# Refining a minibinder against RNA polymerase subunit sigma-24

The target is RNA polymerase subunit sigma-24 from Intrasporangiaceae.

Target sequence: MLEQVTRNDRDAFGALYDRHVGAVFAHCARQLGTIQDADDLTAIVFLEAWRSRYRIRAVNGSVLPWLLVTATNVARNYRRSARRYRAALARIPAPRASPDHAEDVAAAATFEQTGRALAQALSDLRPMDRQVVSLCLIAELSYAEAAQALGISHAAVRSRLMRSRESVKAALLEAGITSSQEGPPS

Starting binder, the first reference: GDDDDERRRRRRRIAMMLYQLYRRLERRYRRRLRRAEEEGDEEEEEEAEFFLDIARVVLYQFRELLRQA

Predicted complex (target, then binder):
Amino acid sequence: MLEQVTRNDRDAFGALYDRHVGAVFAHCARQLGTIQDADDLTAIVFLEAWRSRYRIRAVNGSVLPWLLVTATNVARNYRRSARRYRAALARIPAPRASPDHAEDVAAAATFEQTGRALAQALSDLRPMDRQVVSLCLIAELSYAEAAQALGISHAAVRSRLMRSRESVKAALLEAGITSSQEGPPS
Amino acid sequence: GDDDDERRRRRRRIAMMLYQLYRRLERRYRRRLRRAEEEGDEEEEEEAEFFLDIARVVLYQFRELLRQA
Repeated sequence: MLEQVTRNDRDAFGALYDRHVGAVFAHCARQLGTIQDADDLTAIVFLEAWRSRYRIRAVNGSVLPWLLVTATNVARNYRRSARRYRAALARIPAPRASPDHAEDVAAAATFEQTGRALAQALSDLRPMDRQVVSLCLIAELSYAEAAQALGISHAAVRSRLMRSRESVKAALLEAGITSSQEGPPS
Repeated sequence: GDDDDERRRRRRRIAMMLYQLYRRLERRYRRRLRRAEEEGDEEEEEEAEFFLDIARVVLYQFRELLRQA
């Protein structure tokens, strides 16, 4: 499908887009922490894929890992700009968690507290660690596949995942949440 | 205006797609965790649990987002 660079390039690329747009969007949304800007970021990722189509490297027969690494790089620049906007807007008083309603909604507050603490812990990971987590979580890559996509050793992927788990566990424990407990029931 | 309404509809469609993706991931990691527990593979247990916790938090956040829209 990606073997030809003729007038069929657009059709082959369209199939690539249809196949992977959901996973790329999920990755972009995770990197940004919102879905609002992830649509724009996803479009930029596929524009970069089109521009670089002759240099794309498949990992285990799939170009998804390349797309996700590209998404991470694009998101870094986009997140930097968005961070400046959020910093300016954060000077406007934001809703605060009121101490007087924590007791009233213990079960719901526990789920929300867990979610906020986990999201914060993940956003506090170093960029490469966050990439490893996202590749393994969303694209379901093996350590070897993630290593190939990121250009690091298998051992480095394993170490980064282990450190990420420990960092997240420590952050949840500090927030008073046990990481081994099952999350909100569905 | 009309541009805001179109963006809102697109965001809802995308949120549903992400919700469905993370539901699929949650089921997969729940099965991986169960298998790791049955096999006594402690390292796989911790990894599967880590990814499962992440998926469940994301699903909870999307449920809240969809309910508010």

Every structure and binding outcome here is an in silico prediction, not a measurement.

## F51W

The binder's Phe51 rests against target Cys136, Leu137 and Leu161. What does a larger ring do here?

Result: The mutant underperforms in silico, and the model cannot place it reliably. Tryptophan may be too bulky for this site.

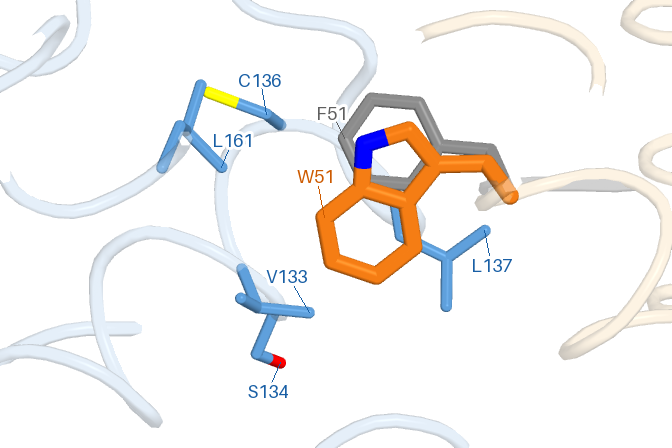
F51W overlaid on the earlier design's pose near target Cys136, Leu137 and Leu161, with the old side chain gray, the new one orange and target residues blue. Only one of the repeated predictions is pictured each time, with dashes for its possible hydrogen bonds; the text counts only contacts that most of the models share.

## R11A, R28D and R56H

Binder Arg11 touches target Gln36, Arg28 forms a salt bridge with target Glu140, and Arg56 has no regular partner. What follows from replacing all three?

Result: Predicted binding is weaker, and the docking is uncertain. Asp28 could repel Glu140, though no replacement is tested separately.

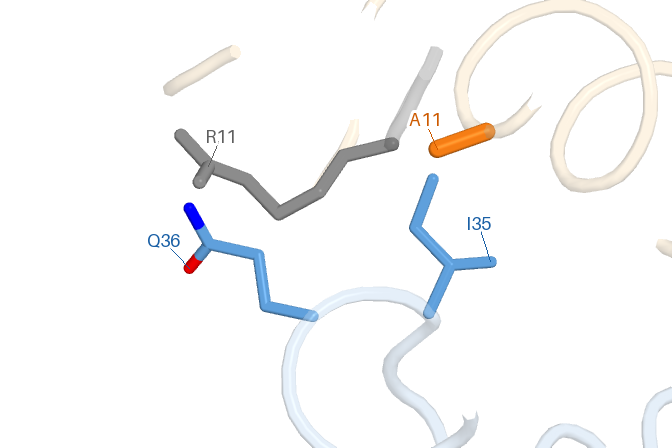
R11A beside target Ile35 and Gln36.

## E47N

Binder Glu47 lies against target Tyr143 and hydrogen-bonds to it. How does a shorter, neutral side chain compare?

Result: The mutant outperforms the reference in silico and takes its place. Asn47 keeps that hydrogen bond, adds one to target Arg165 and touches target Leu161. Binder Glu43 now also bonds to Tyr143, so the shorter amide may allow a better polar network.

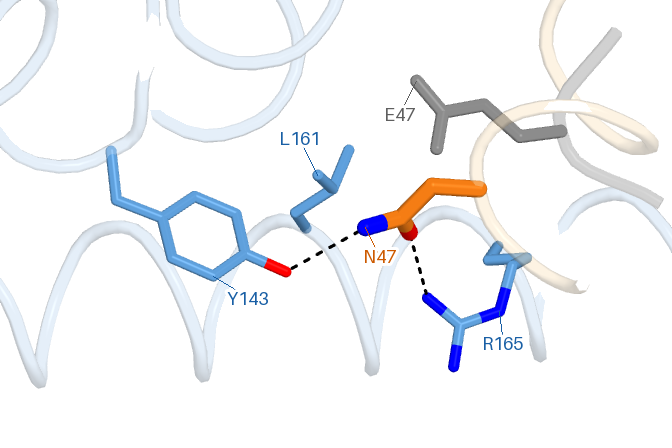
E47N with target Tyr143, Leu161 and Arg165.

## L21D

Binder Leu21 contacts target Ala23. What is the effect of a negative charge here?

Result: Predicted binding is far weaker, with no dependable arrangement of the complex. A carboxylate probably pays heavily for shedding water against this nonpolar surface.

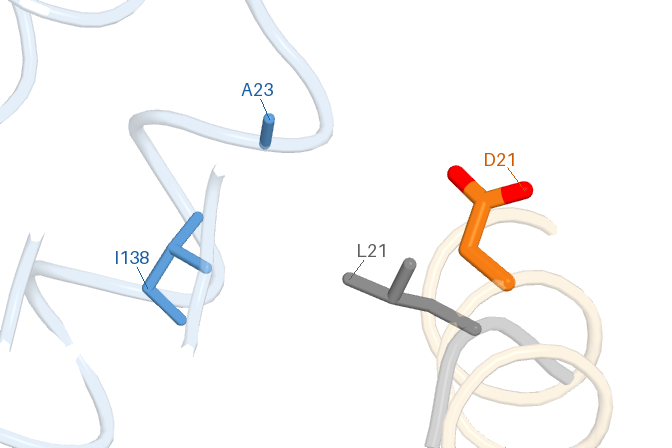
L21D near target Ala23 and Ile138.

## I14K and Y60R

Binder Ile14 leans on target Phe25, while Tyr60 has no lasting contact in the reference. How do two positive charges fare?

Result: Predicted binding strengthens, and both replacements enter the reference. Lys14 still touches Phe25 and forms a salt bridge with target Asp39, whereas Arg60 only grazes target Ile177. The bridge is a plausible cause, but this mutant alone cannot separate the two changes.

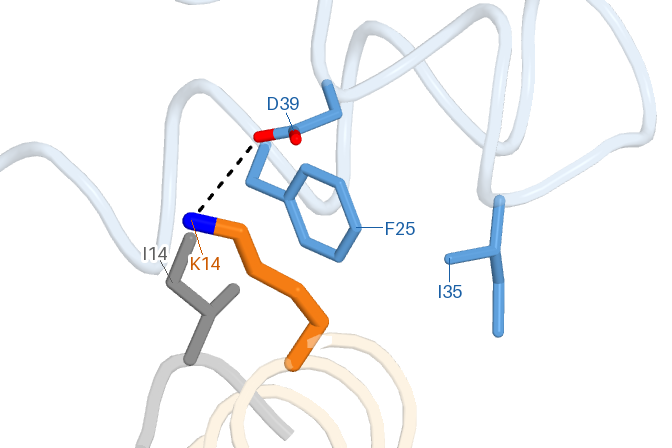
I14K with target Phe25, Ile35 and Asp39.

## L21F

Binder Leu21 now brushes target Gly22, Ala23 and Ala26. What happens with an aromatic ring in its place?

Result: The mutant underperforms by a wide margin in silico. Phe21 reaches target Ala26 and Ile138, but binder Met17 loses target Gly22 and binder Phe50 loses target Val133. The ring may shift the binder at its neighbours' expense.

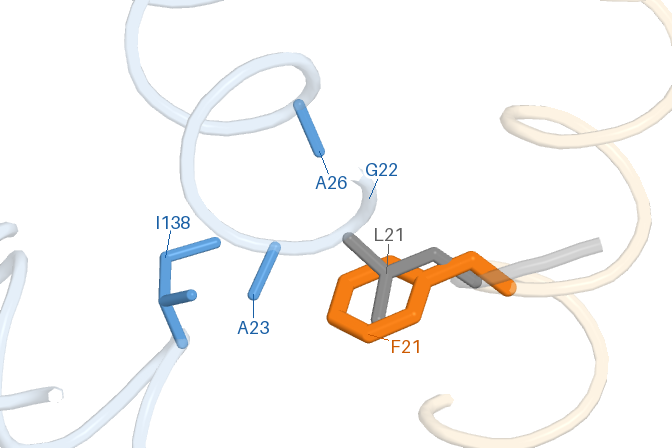
L21F among target Gly22, Ala23, Ala26 and Ile138.

## M17F and Q68R

Binder Met17 sits against target Gly22 and Phe25, and Gln68 has no consistent partner. How does this pair change the prediction?

Result: Predicted binding is much weaker, and no trustworthy complex emerges. A rigid ring may fit poorly where flexible methionine lies, although Q68R could contribute.

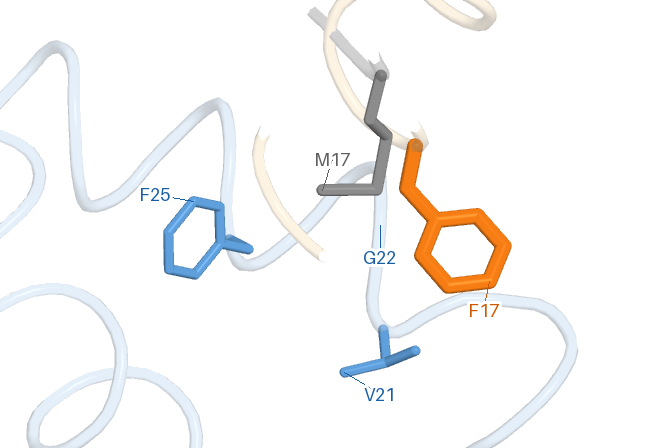
M17F beside target Val21, Gly22 and Phe25.

## M17F, Y29W and R63Y

Binder Met17 again starts against target Gly22 and Phe25. Tyr29 touches target Leu137 and hydrogen-bonds to the backbone there and at Cys136, while Arg63 holds no stable contact. What do three new rings do?

Result: This mutant also underperforms severely in silico, with its placement unresolved. M17F is shared with the previous mutant, making it the likeliest cause without proving it.

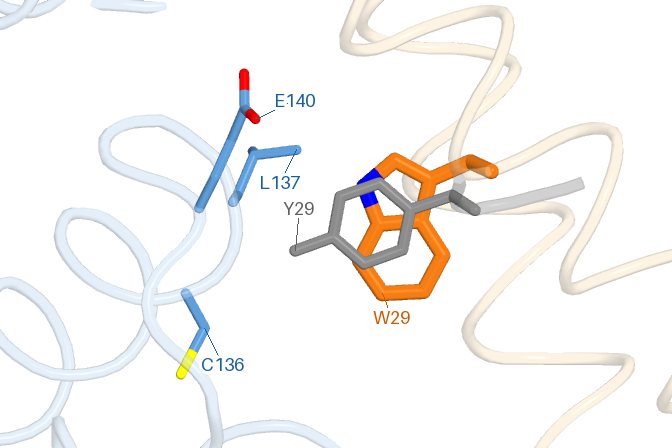
Y29W near target Cys136, Leu137 and Glu140.

## Q61L

Binder Gln61 lightly touches target Gly115. How does a nonpolar side chain compare?

Result: Predicted binding weakens. Leu61 meets target Phe111, Thr114 and Gly115, while binder Leu65 loses Phe111. The two leucines may compete for that surface, so new contacts need not mean a net gain.

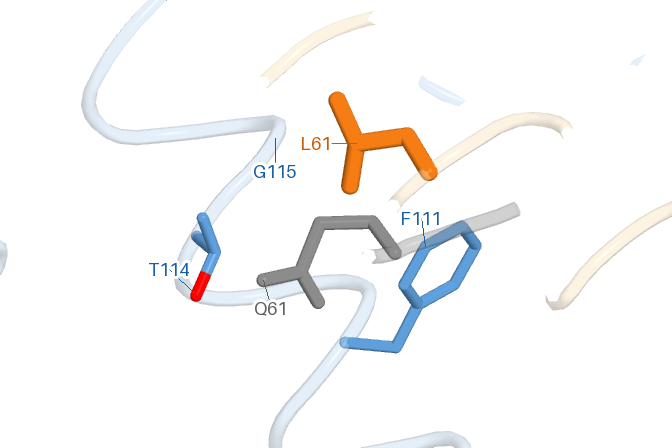
Q61L with target Phe111, Thr114 and Gly115.

## R11L and L21F

Binder Arg11 has no persistent contact in the reference, and Leu21 skims target Gly22, Ala23 and Ala26. What do these replacements do together?

Result: Predicted binding is about unchanged, and the reference stays. Leu11 meets target Ile35, Asp104 and Ala107, and Phe21 covers target Gly22, Ala23, Ala26 and Ile138. Since L21F alone does so poorly, Leu11 appears to compensate, perhaps through its added contacts.

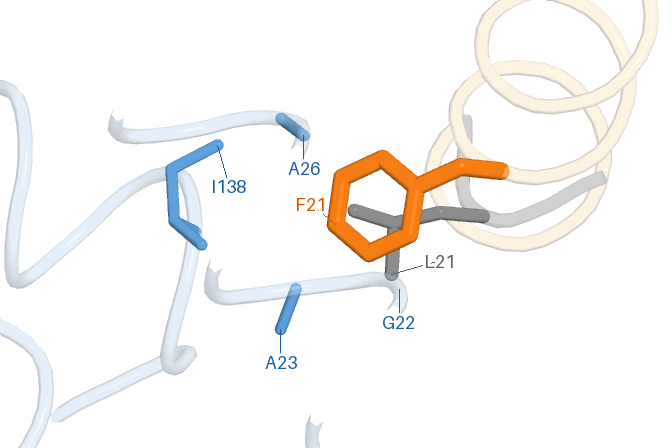
L21F with target Gly22, Ala23, Ala26 and Ile138.

## R7F, E43N and L65E

Binder Arg7 has no regular partner. Glu43 hydrogen-bonds to target Tyr143 and pairs with target Arg158, and Leu65 rests on target Phe111. How does this combination fare?

Result: Predicted binding is far weaker. Phe7 finds no partner, Asn43 keeps only faint contacts, and Glu65 merely grazes target Ile35. Losing the polar bonds, the hydrophobic contact or both could explain the drop.

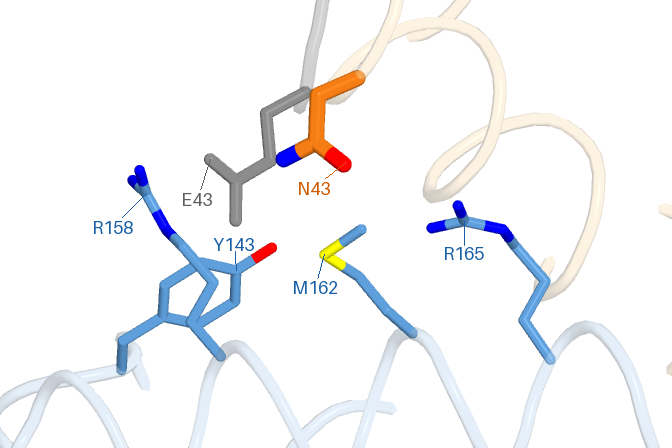
E43N near target Tyr143, Arg158, Met162 and Arg165.

## V57I and V58I

Binder Val57 contacts target Ile177, and Val58 just reaches target Leu118. What does an extra carbon on each do?

Result: The mutant outperforms in silico and becomes the reference. Both isoleucines settle against Leu118, and Ile58 also meets target Arg30. Together they probably fill the space around that leucine better.

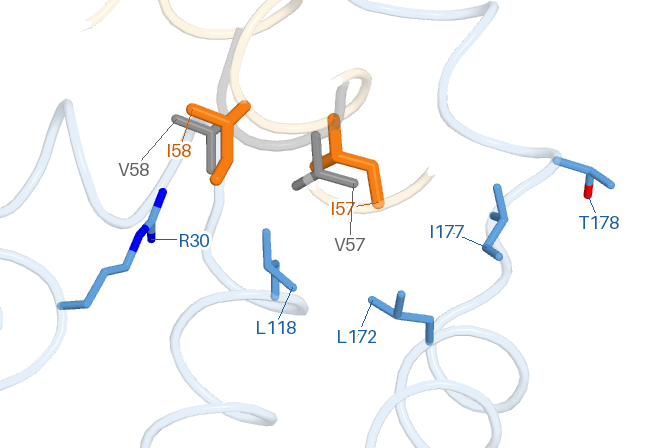
V57I and V58I with target Arg30, Leu118 and Ile177.

## K14I

Binder Lys14 touches target Phe25 and forms a salt bridge with target Asp39. What happens when isoleucine returns?

Result: The mutant underperforms in silico. Ile14 keeps Phe25 but loses Asp39. This single replacement shows that lysine itself helps the prediction, probably because its carbon chain can lie on the ring while its charged tip reaches the carboxylate.

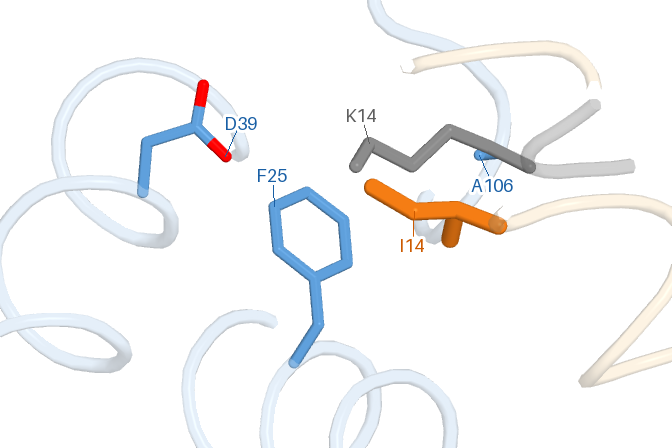
K14I with target Phe25 and Asp39.

## R63Y

Binder Arg63 makes no sustained contact with the target. What does tyrosine do here on its own?

Result: Predicted binding is essentially level, so the reference stands. Tyr63 is equally unengaged, consistent with a position outside the interface.

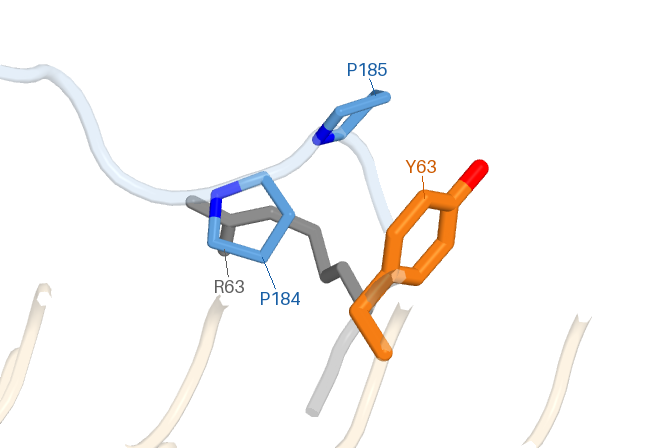
R63Y with target Pro184 and Pro185.

## Y29W, L59A and R63Y

Binder Tyr29 touches target Leu137 and bonds to the backbone of Cys136 and Leu137. Neither Leu59 nor Arg63 has a steady partner. How do these three replacements compare with the reference?

Result: Predicted binding is stronger, and all three are kept. Trp29 retains the Leu137 backbone bond and lies against target Leu137 and Glu140. Binder Leu25 gains target Leu137 and Ile138, and binder Arg32 bonds to the Glu140 backbone. Ala59 and Tyr63 remain unengaged, so Trp29 is the likely contributor, though an indirect effect of L59A cannot be excluded.

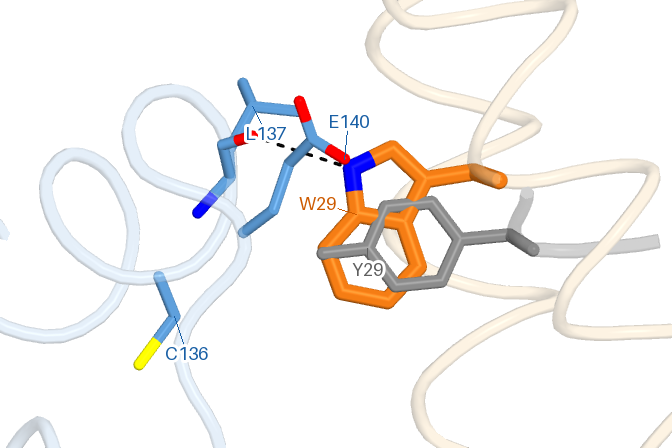
Y29W with target Cys136, Leu137 and Glu140.

## What the target favors

That last mutant is the best overall. It carries I14K, Y29W, E47N, V57I, V58I, L59A, Y60R and R63Y, and it far outperforms the starting binder in silico, with a confidently modelled interface.

Final binder: GDDDDERRRRRRRKAMMLYQLYRRLERRWRRRLRRAEEEGDEEEEENAEFFLDIARIIARQFYELLRQA

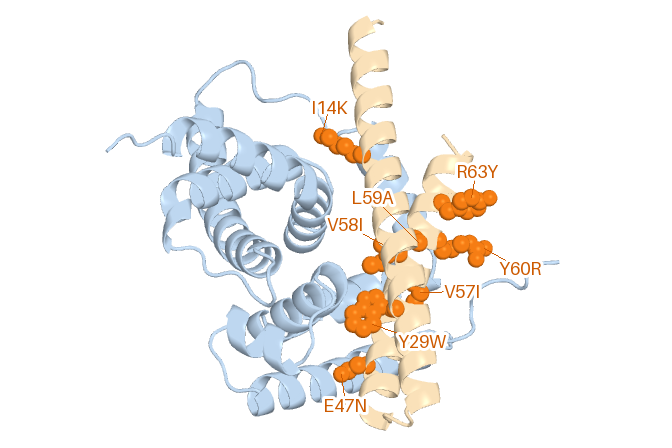
The final complex, with the target pale blue, the binder pale orange and side chains that differ from the start as orange spheres.

On the binder's first helix, the predictions favor lysine at 14 for target Phe25 and Asp39, with Met17 and Leu18 also against Phe25. Binder Leu25, Arg28 and Trp29 engage target Leu137, Ile138 and Glu140, where an aromatic side chain that donates a backbone hydrogen bond appears to suit position 29.

On the second helix, they favor a polar cluster of Glu43, Glu46 and Asn47 facing target Tyr143, Arg158 and Arg165. Binder Phe50 and Phe51 cover the surface around target Val133, Leu137 and Val168, and isoleucines at 54, 57 and 58 surround target Leu118.

The predictions disfavor tryptophan at binder position 51, leucine at 61, isoleucine in place of Lys14, and aspartate at 21, as well as phenylalanine at 21 unless R11L accompanies it. Phenylalanine at 17 and removal of the salt bridges at 28 and 43 also look unfavorable, although these appear only alongside other replacements.